An aspartate on one helix of the target, with a glutamate and a glutamine about one turn further along, marked the site addressed here. The target was the DNA polymerase III delta subunit C-terminal domain-containing protein of Vibrio ishigakensis, and the binder was a 124-residue nanobody, numbered sequentially rather than by an antibody scheme. All structures were modelled, and every statement about binding came from a computed assessment of the interface rather than a measurement.

Target sequence: MLDELSSWLDKQGEGNMPELYKVLSAGAPLQLLEFGKKNDAFEQSLAAIEQFLQADFAHPNDFTSVVLKGDTISLLSAISISLLELQKSYFAPTQSVESHQTLRSLKSKLDYQQAFDMTQRLNQLVEQLTTHTGLNQELLISQWLIESKC

Starting nanobody: QVQLQESGGGLVQAGGSLRLSCAASGRTSSVTAMGWFRQAPGKEREFVAAIYLNSGATYDADSVKGRFAISRDNAKNTVYLQMNSLKPEDTAVYYCAALNVGGSSQTLENYDYWGQGTQVTVSS

Predicted complex (target, then binder):
Amino acid sequence: MLDELSSWLDKQGEGNMPELYKVLSAGAPLQLLEFGKKNDAFEQSLAAIEQFLQADFAHPNDFTSVVLKGDTISLLSAISISLLELQKSYFAPTQSVESHQTLRSLKSKLDYQQAFDMTQRLNQLVEQLTTHTGLNQELLISQWLIESKC
Amino acid sequence: QVQLQESGGGLVQAGGSLRLSCAASGRTSSVTAMGWFRQAPGKEREFVAAIYLNSGATYDADSVKGRFAISRDNAKNTVYLQMNSLKPEDTAVYYCAALNVGGSSQTLENYDYWGQGTQVTVSS
Repeated sequence: MLDELSSWLDKQGEGNMPELYKVLSAGAPLQLLEFGKKNDAFEQSLAAIEQFLQADFAHPNDFTSVVLKGDTISLLSAISISLLELQKSYFAPTQSVESHQTLRSLKSKLDYQQAFDMTQRLNQLVEQLTTHTGLNQELLISQWLIESKC
Repeated sequence: QVQLQESGGGLVQAGGSLRLSCAASGRTSSVTAMGWFRQAPGKEREFVAAIYLNSGATYDADSVKGRFAISRDNAKNTVYLQMNSLKPEDTAVYYCAALNVGGSSQTLENYDYWGQGTQVTVSS
């Protein structure tokens, strides 16, 4: 199990698993492996957030499309954990943020209160999507991102 | 706007190794991921490996897992493909490509910029 994780990490090429991914893991090697297979959507979702927040006239389509094509709840939950790491970084050095250029970029664009509010709204969205049916997911996810510009 | 230049291709015997390089230039700040694709004669271009530049996360095609490794040097705007245990079936033109936001790094149609390709030939 640990040997399988070590072998998988070696195959990823750079010798170090990104620190953020270690945090996202529940510590179980199978969960880390499965998340690694889904990370393409996760990396794309973070990049889409960054690009949306940098642009004067942006539509959230890149973000909502990535999230809805993947495992929506898992992706939004991983983003929430990433934003919690961002929140920590305002008060102490946080390697998961310092080692991820997208999170460093978000830190430069958001202050602590904005990151906190963004996280709280995301947690509420995840709760809504897990406890209700028939919701317009594209609209709710888009609204979350649009409100994060405020 | 982004120019990609591959190097490192050549002729190698089966079981041998090669290291491909891809240097990116131009307006690279929008590039999220870089990848390698290959096209054998008479076949479709296929995914080989990709790396997300901001995180270092990598993805490999099943046919090359354990034999090929993609890596990056962000200071040089360069990605590498280390190819070990080469087989004649790996013979192809290898293309570097760069992806903005908009889809999976494993899907050829999502890539915005392409290099001219470098030939890899593996003899038996």

In the starting model, the binder's CDR2 and CDR3 loops converged on target D40, E43 and Q44, and CDR2 also reached target Y21, H100, Q101 and T102. Each step applied one or two swaps to the best design so far and was compared with it.

With G56V+Y59M, the first step, the predicted interaction with the target suffered greatly. Binder G56 had only grazed target P18, whereas Y59 had packed on target D40 and hydrogen-bonded to its backbone. The variant could not be placed with confidence. Methionine lacks the tyrosine hydroxyl and valine restricts a backbone that glycine leaves flexible, so either swap could have been responsible.

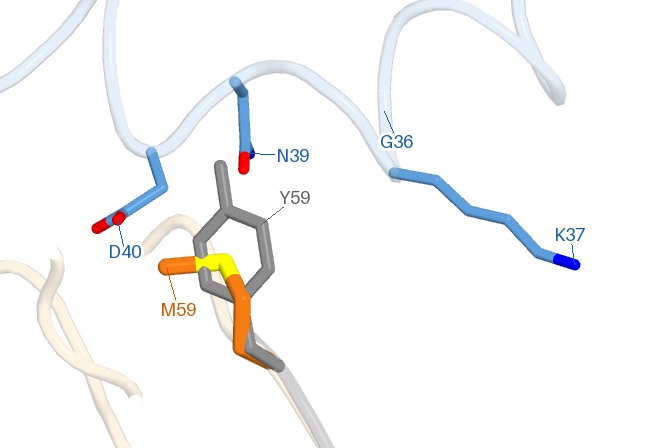
Y59M beside target G36, K37, N39 and D40, with the old side chain gray, the new one orange and target residues blue, as in all close-ups. Only one of the repeated predictions is pictured each time, with dashes for its possible hydrogen bonds; the discussion ignores those that don't recur across predictions.

S55V was annotated as strongly affinity-reducing in the prediction. Binder S55, in CDR2, had hydrogen-bonded to target E43 and rested against target H100. No reliable complex emerged with valine, which may have left the glutamate facing a branched hydrocarbon in place of a hydrogen-bond donor.

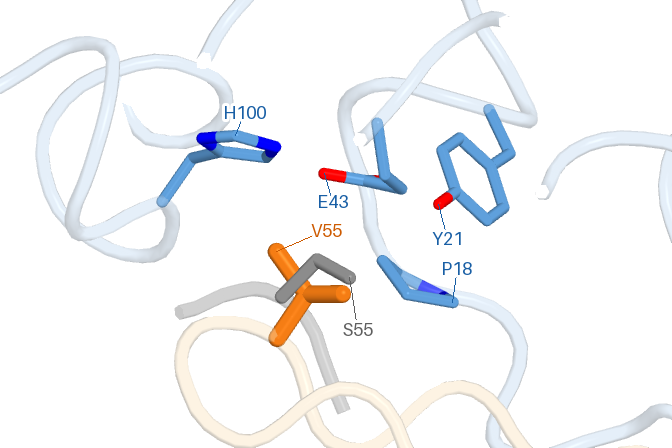
S55V near target P18, Y21, E43 and H100.

The computed effect of L99F on binding was sharply negative. Binder L99, in CDR3, had made only glancing contact with target Q44, yet the phenylalanine variant had no dependable binding mode. So marginal a contact did not explain the loss.

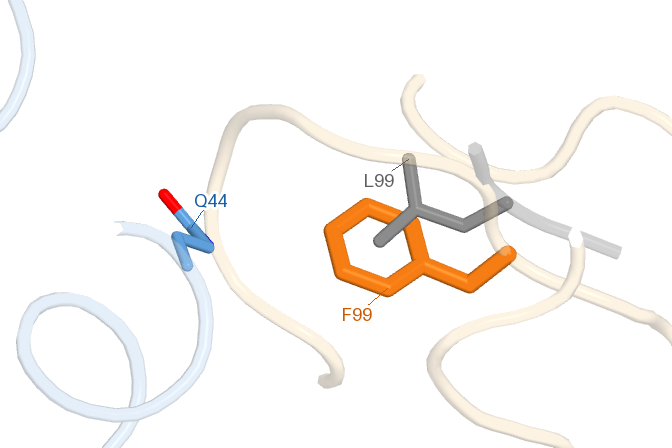
L99F next to target Q44.

With S55G+G103V, the modelled complex seemed much more loosely bound, and its geometry was uncertain. Glycine removed the binder hydroxyl that had bonded to target E43. Valine added bulk in CDR3, where the backbone of G103 had bonded to target Q44. The two effects could not be separated.

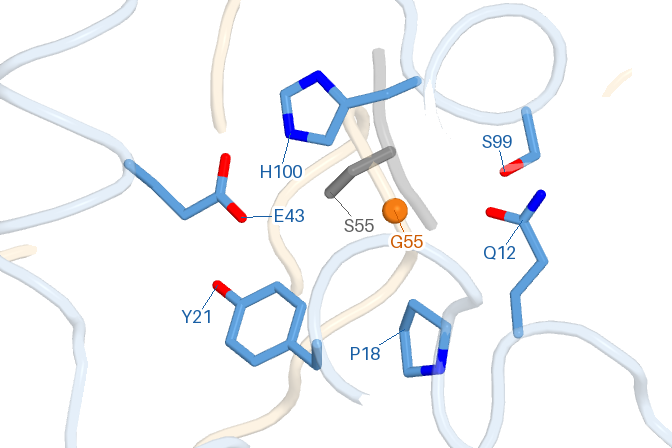
S55G among target P18, Y21, E43, S99 and H100.

The complex bearing V101L was predicted to be tighter than that of the starting design. In CDR3, V101 had packed on target A47, A48 and D62. Leucine kept the last two and exchanged A47 for Q44, while binder Y59 gained a hydrogen bond to target N39. The longer nonpolar side chain probably fitted this patch better, and the variant became the best design so far.

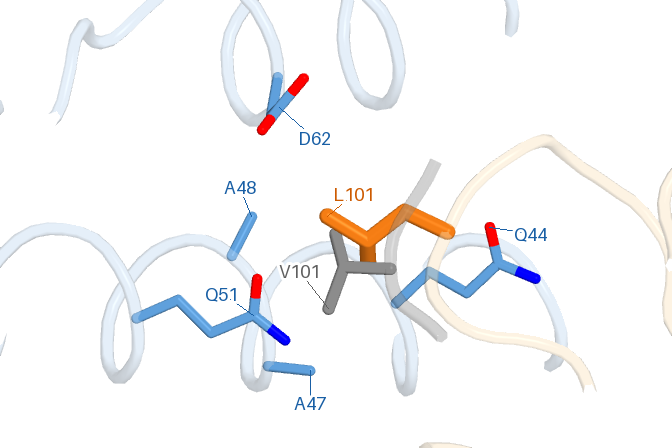
V101L against target Q44, A47, A48, Q51 and D62.

On adding L99A, the modelled interaction suffered heavily, and no trustworthy arrangement was found. Again the leucine's faint contact with target Q44 offered little explanation. Since both a larger and a smaller side chain had fared badly, binder L99 may have served to support the shape of CDR3.

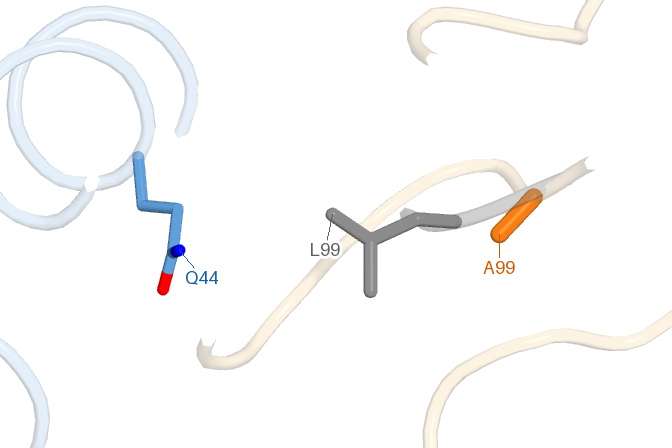
L99A next to target Q44.

The computed annotation for Y52N was strongly affinity-reducing. Binder Y52, in CDR2, had hydrogen-bonded to target D40 and Q44 and packed on both, as well as on E43. Asparagine, which gave no convincing complex, is polar but was presumably too short to provide the same reach and packing surface.

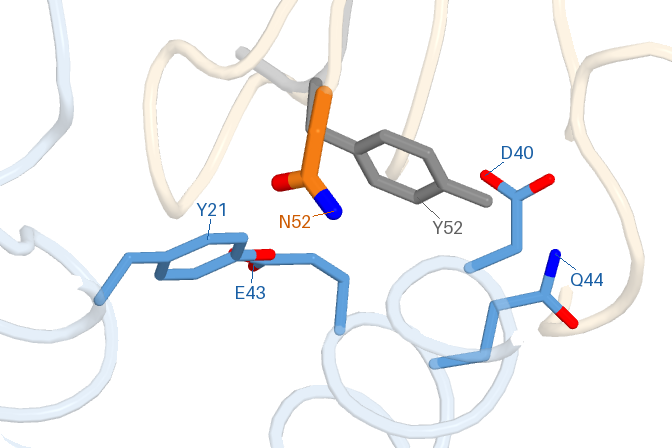
Y52N laid onto the earlier design's pose, with target Y21, D40, E43 and Q44.

The predicted effect of Y52F was also severely negative. Phenylalanine retained the ring and removed only the hydroxyl, yet the binder could no longer be positioned reliably. This suggested that packing alone was insufficient and that the hydrogen bonds to target D40 and Q44 mattered.

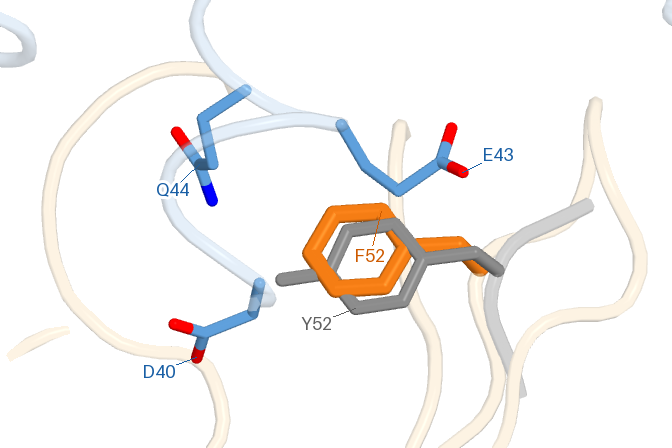
Y52F facing target D40, E43 and Q44.

With Y52R, the complex seemed far more loosely bound in the calculation. A positive charge might have complemented target D40 and E43, but no well-defined complex resulted. The position apparently required a rigid ring and a hydroxyl together, a combination that a flexible cation could not supply.

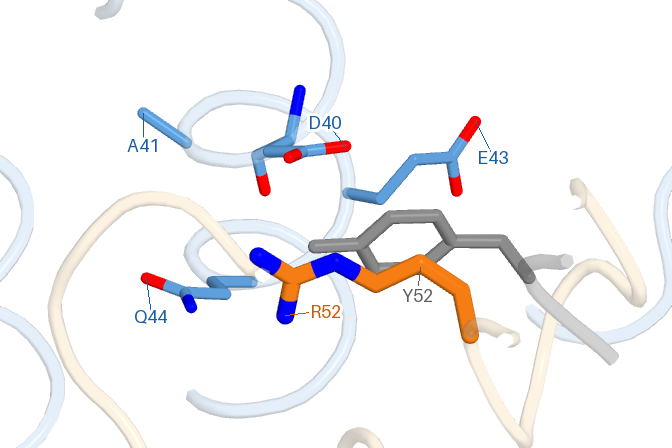
Y52R near target D40, A41, E43 and Q44.

The complex formed with T58H was likely looser, by prediction, than with the best design so far. In CDR2, T58 had just brushed target Q12. Histidine packed on Q12, and the residue hydrogen-bonded to it through both side chain and backbone, as well as to the backbone of target K11. Binder Y59 also came to rest on target W8. These added contacts did not explain the decline, but showed that a more extensive interface need not be favored.

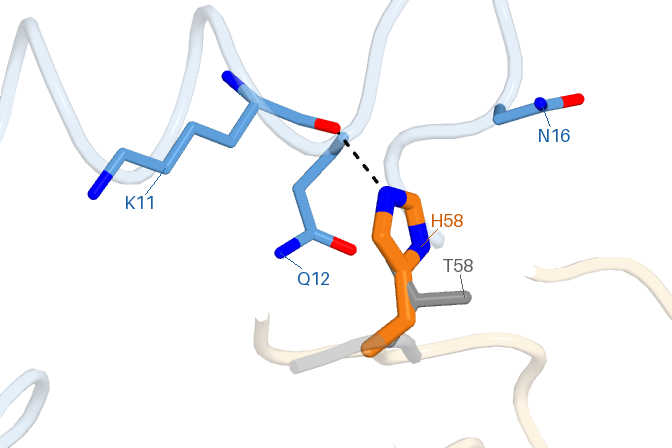
T58H beside target K11, Q12 and N16.

With Y59K+S105R, the predicted interaction benefited greatly. Binder Y59 had packed and hydrogen-bonded at target N39 and D40, whereas K59 bonded to the backbone of target K37. In CDR3, S105 had bonded to D40 through both backbone and side chain. R105 kept the backbone bond, formed a salt bridge with D40 and hydrogen-bonded to N39, while binder A57 gained packing on target P18. Added positive charge plausibly suited this acidic surface, although this step alone could not apportion the credit. Both swaps were carried forward.

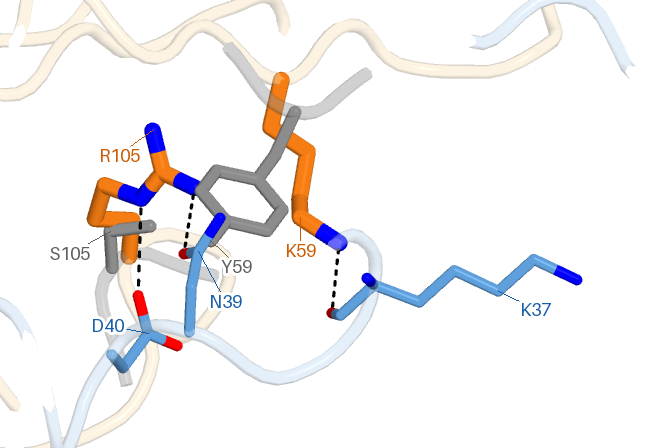
Y59K+S105R around target K37, N39 and D40.

G103T was annotated by the calculation as strongly affinity-reducing. The backbone of binder G103 had hydrogen-bonded to target Q44, and with threonine no credible binding mode remained. Like the earlier valine, threonine branches close to the backbone, and it may have crowded the target or disfavored a turn open to glycine.

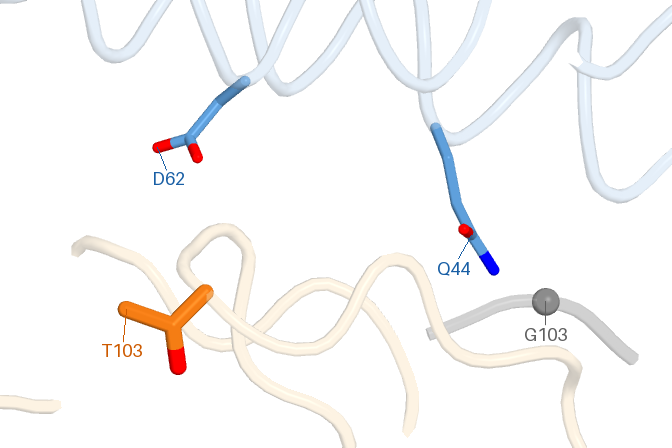
G103T laid onto the earlier design's pose, with target Q44 and D62.

The effect of Y52R, retried in the design carrying K59 and R105, was again predicted to be steeply negative. The tyrosine had still been bonded to target D40 and Q44 and packed on E43, and without it the placement was once more uncertain. The benefit of cations nearby evidently did not extend to this position.

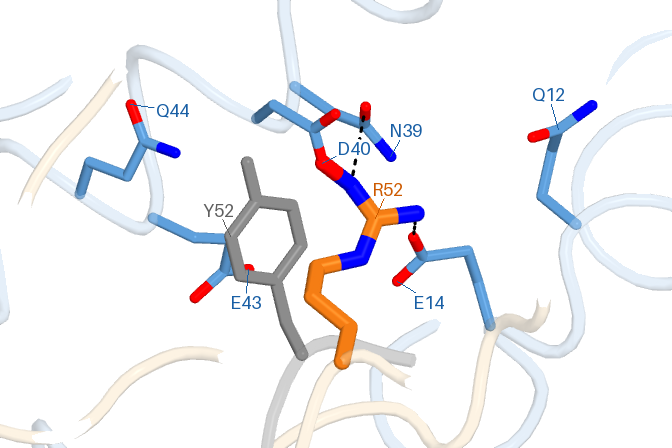
Y52R with target N39, D40, E43 and Q44 among the surrounding residues.

With the reversion R105S, the modelled complex seemed more tightly bound. The arginine's salt bridge to target D40 and its bond to N39 were lost, and serine resumed its backbone and side-chain bonds to D40. Binder K59 now took over both the salt bridge and the N39 bond, suggesting that the two cations had competed for the same partners. This variant became the best design so far. It also isolated Y59K as the source of the earlier paired gain.

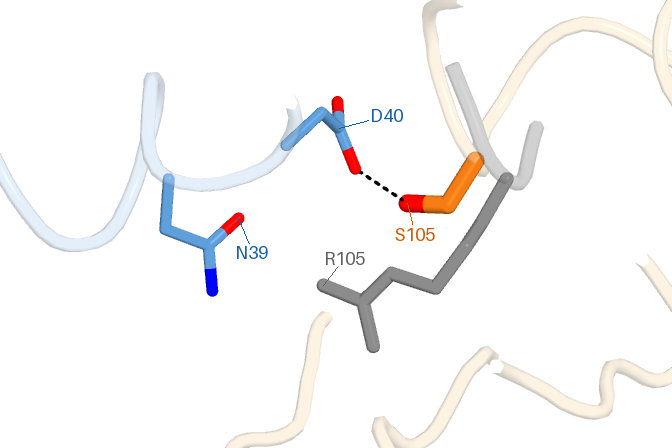
R105S beside target N39 and D40.

The complex bearing L99I was expected to be much looser than with the best design so far. Isoleucine made no persistent target contact. Binder S104 gained a hydrogen bond to target D40, but Y52 lost its bond to target Q44 and K59 no longer packed on target K37. That even an isomer of leucine disturbed other contacts was consistent with a loop-shaping role for L99.

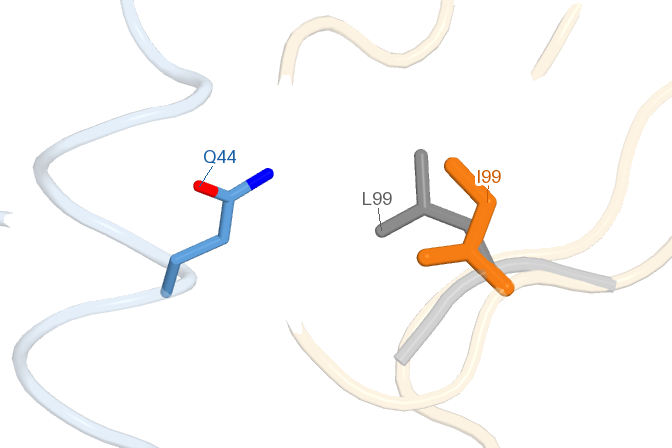
L99I next to target Q44.

With S55G+S105G, the computed interaction suffered badly, and the binder had no well-supported position. Binder S55 had bonded to target E43 and packed on P18 and H100, while S105 had bonded to target D40. Removing both hydroxyls and loosening both loops could account for the loss, but neither swap was tested alone.

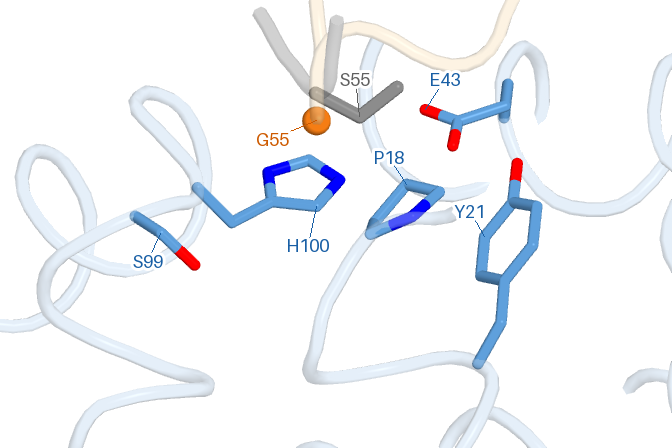
S55G laid onto the earlier design's pose, with target P18, Y21, E43, S99 and H100.

The best design overall was Y59K+V101L, which had a confidently modelled interface and was predicted to bind far better than the starting nanobody.

Final nanobody: QVQLQESGGGLVQAGGSLRLSCAASGRTSSVTAMGWFRQAPGKEREFVAAIYLNSGATKDADSVKGRFAISRDNAKNTVYLQMNSLKPEDTAVYYCAALNLGGSSQTLENYDYWGQGTQVTVSS

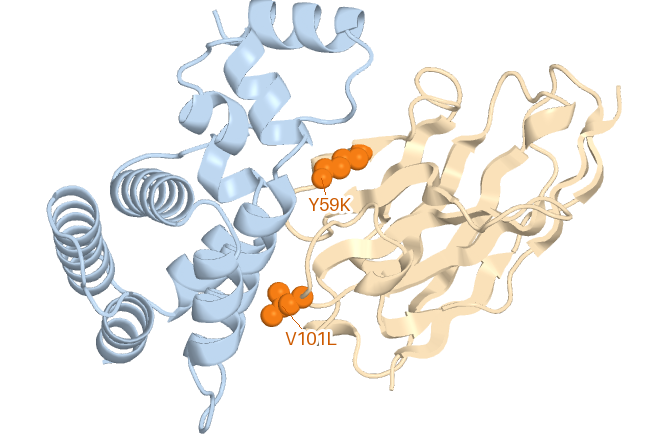
The whole final complex, with the target pale blue, the binder pale orange and the side chains that differ from the start as orange spheres.

The predictions favored a binder that met target D40, E43 and Q44 with well-placed hydrogen-bond donors. On the binder, this meant tyrosine at 52 to span D40 and Q44, serine at 55 for E43, and serine at 105 for D40. Lysine at 59, reaching target K37, N39 and D40, did better without a second cation at 105. Leucine was preferred to valine at 101, against target Q44 and D62, and the backbones of G102 and G103 bonded to Q44. Binder N54 (bonded to target Q101 and T102), A57 (on target P18 and Y21) and N100 (bonded to target Q51) completed the interface but were never varied. The predictions argued against replacing binder Y52, removing the hydroxyl at 55, placing a branched side chain at 103 or extending toward target Q12 with histidine at 58. They also favored keeping binder L99, however little it touched the target.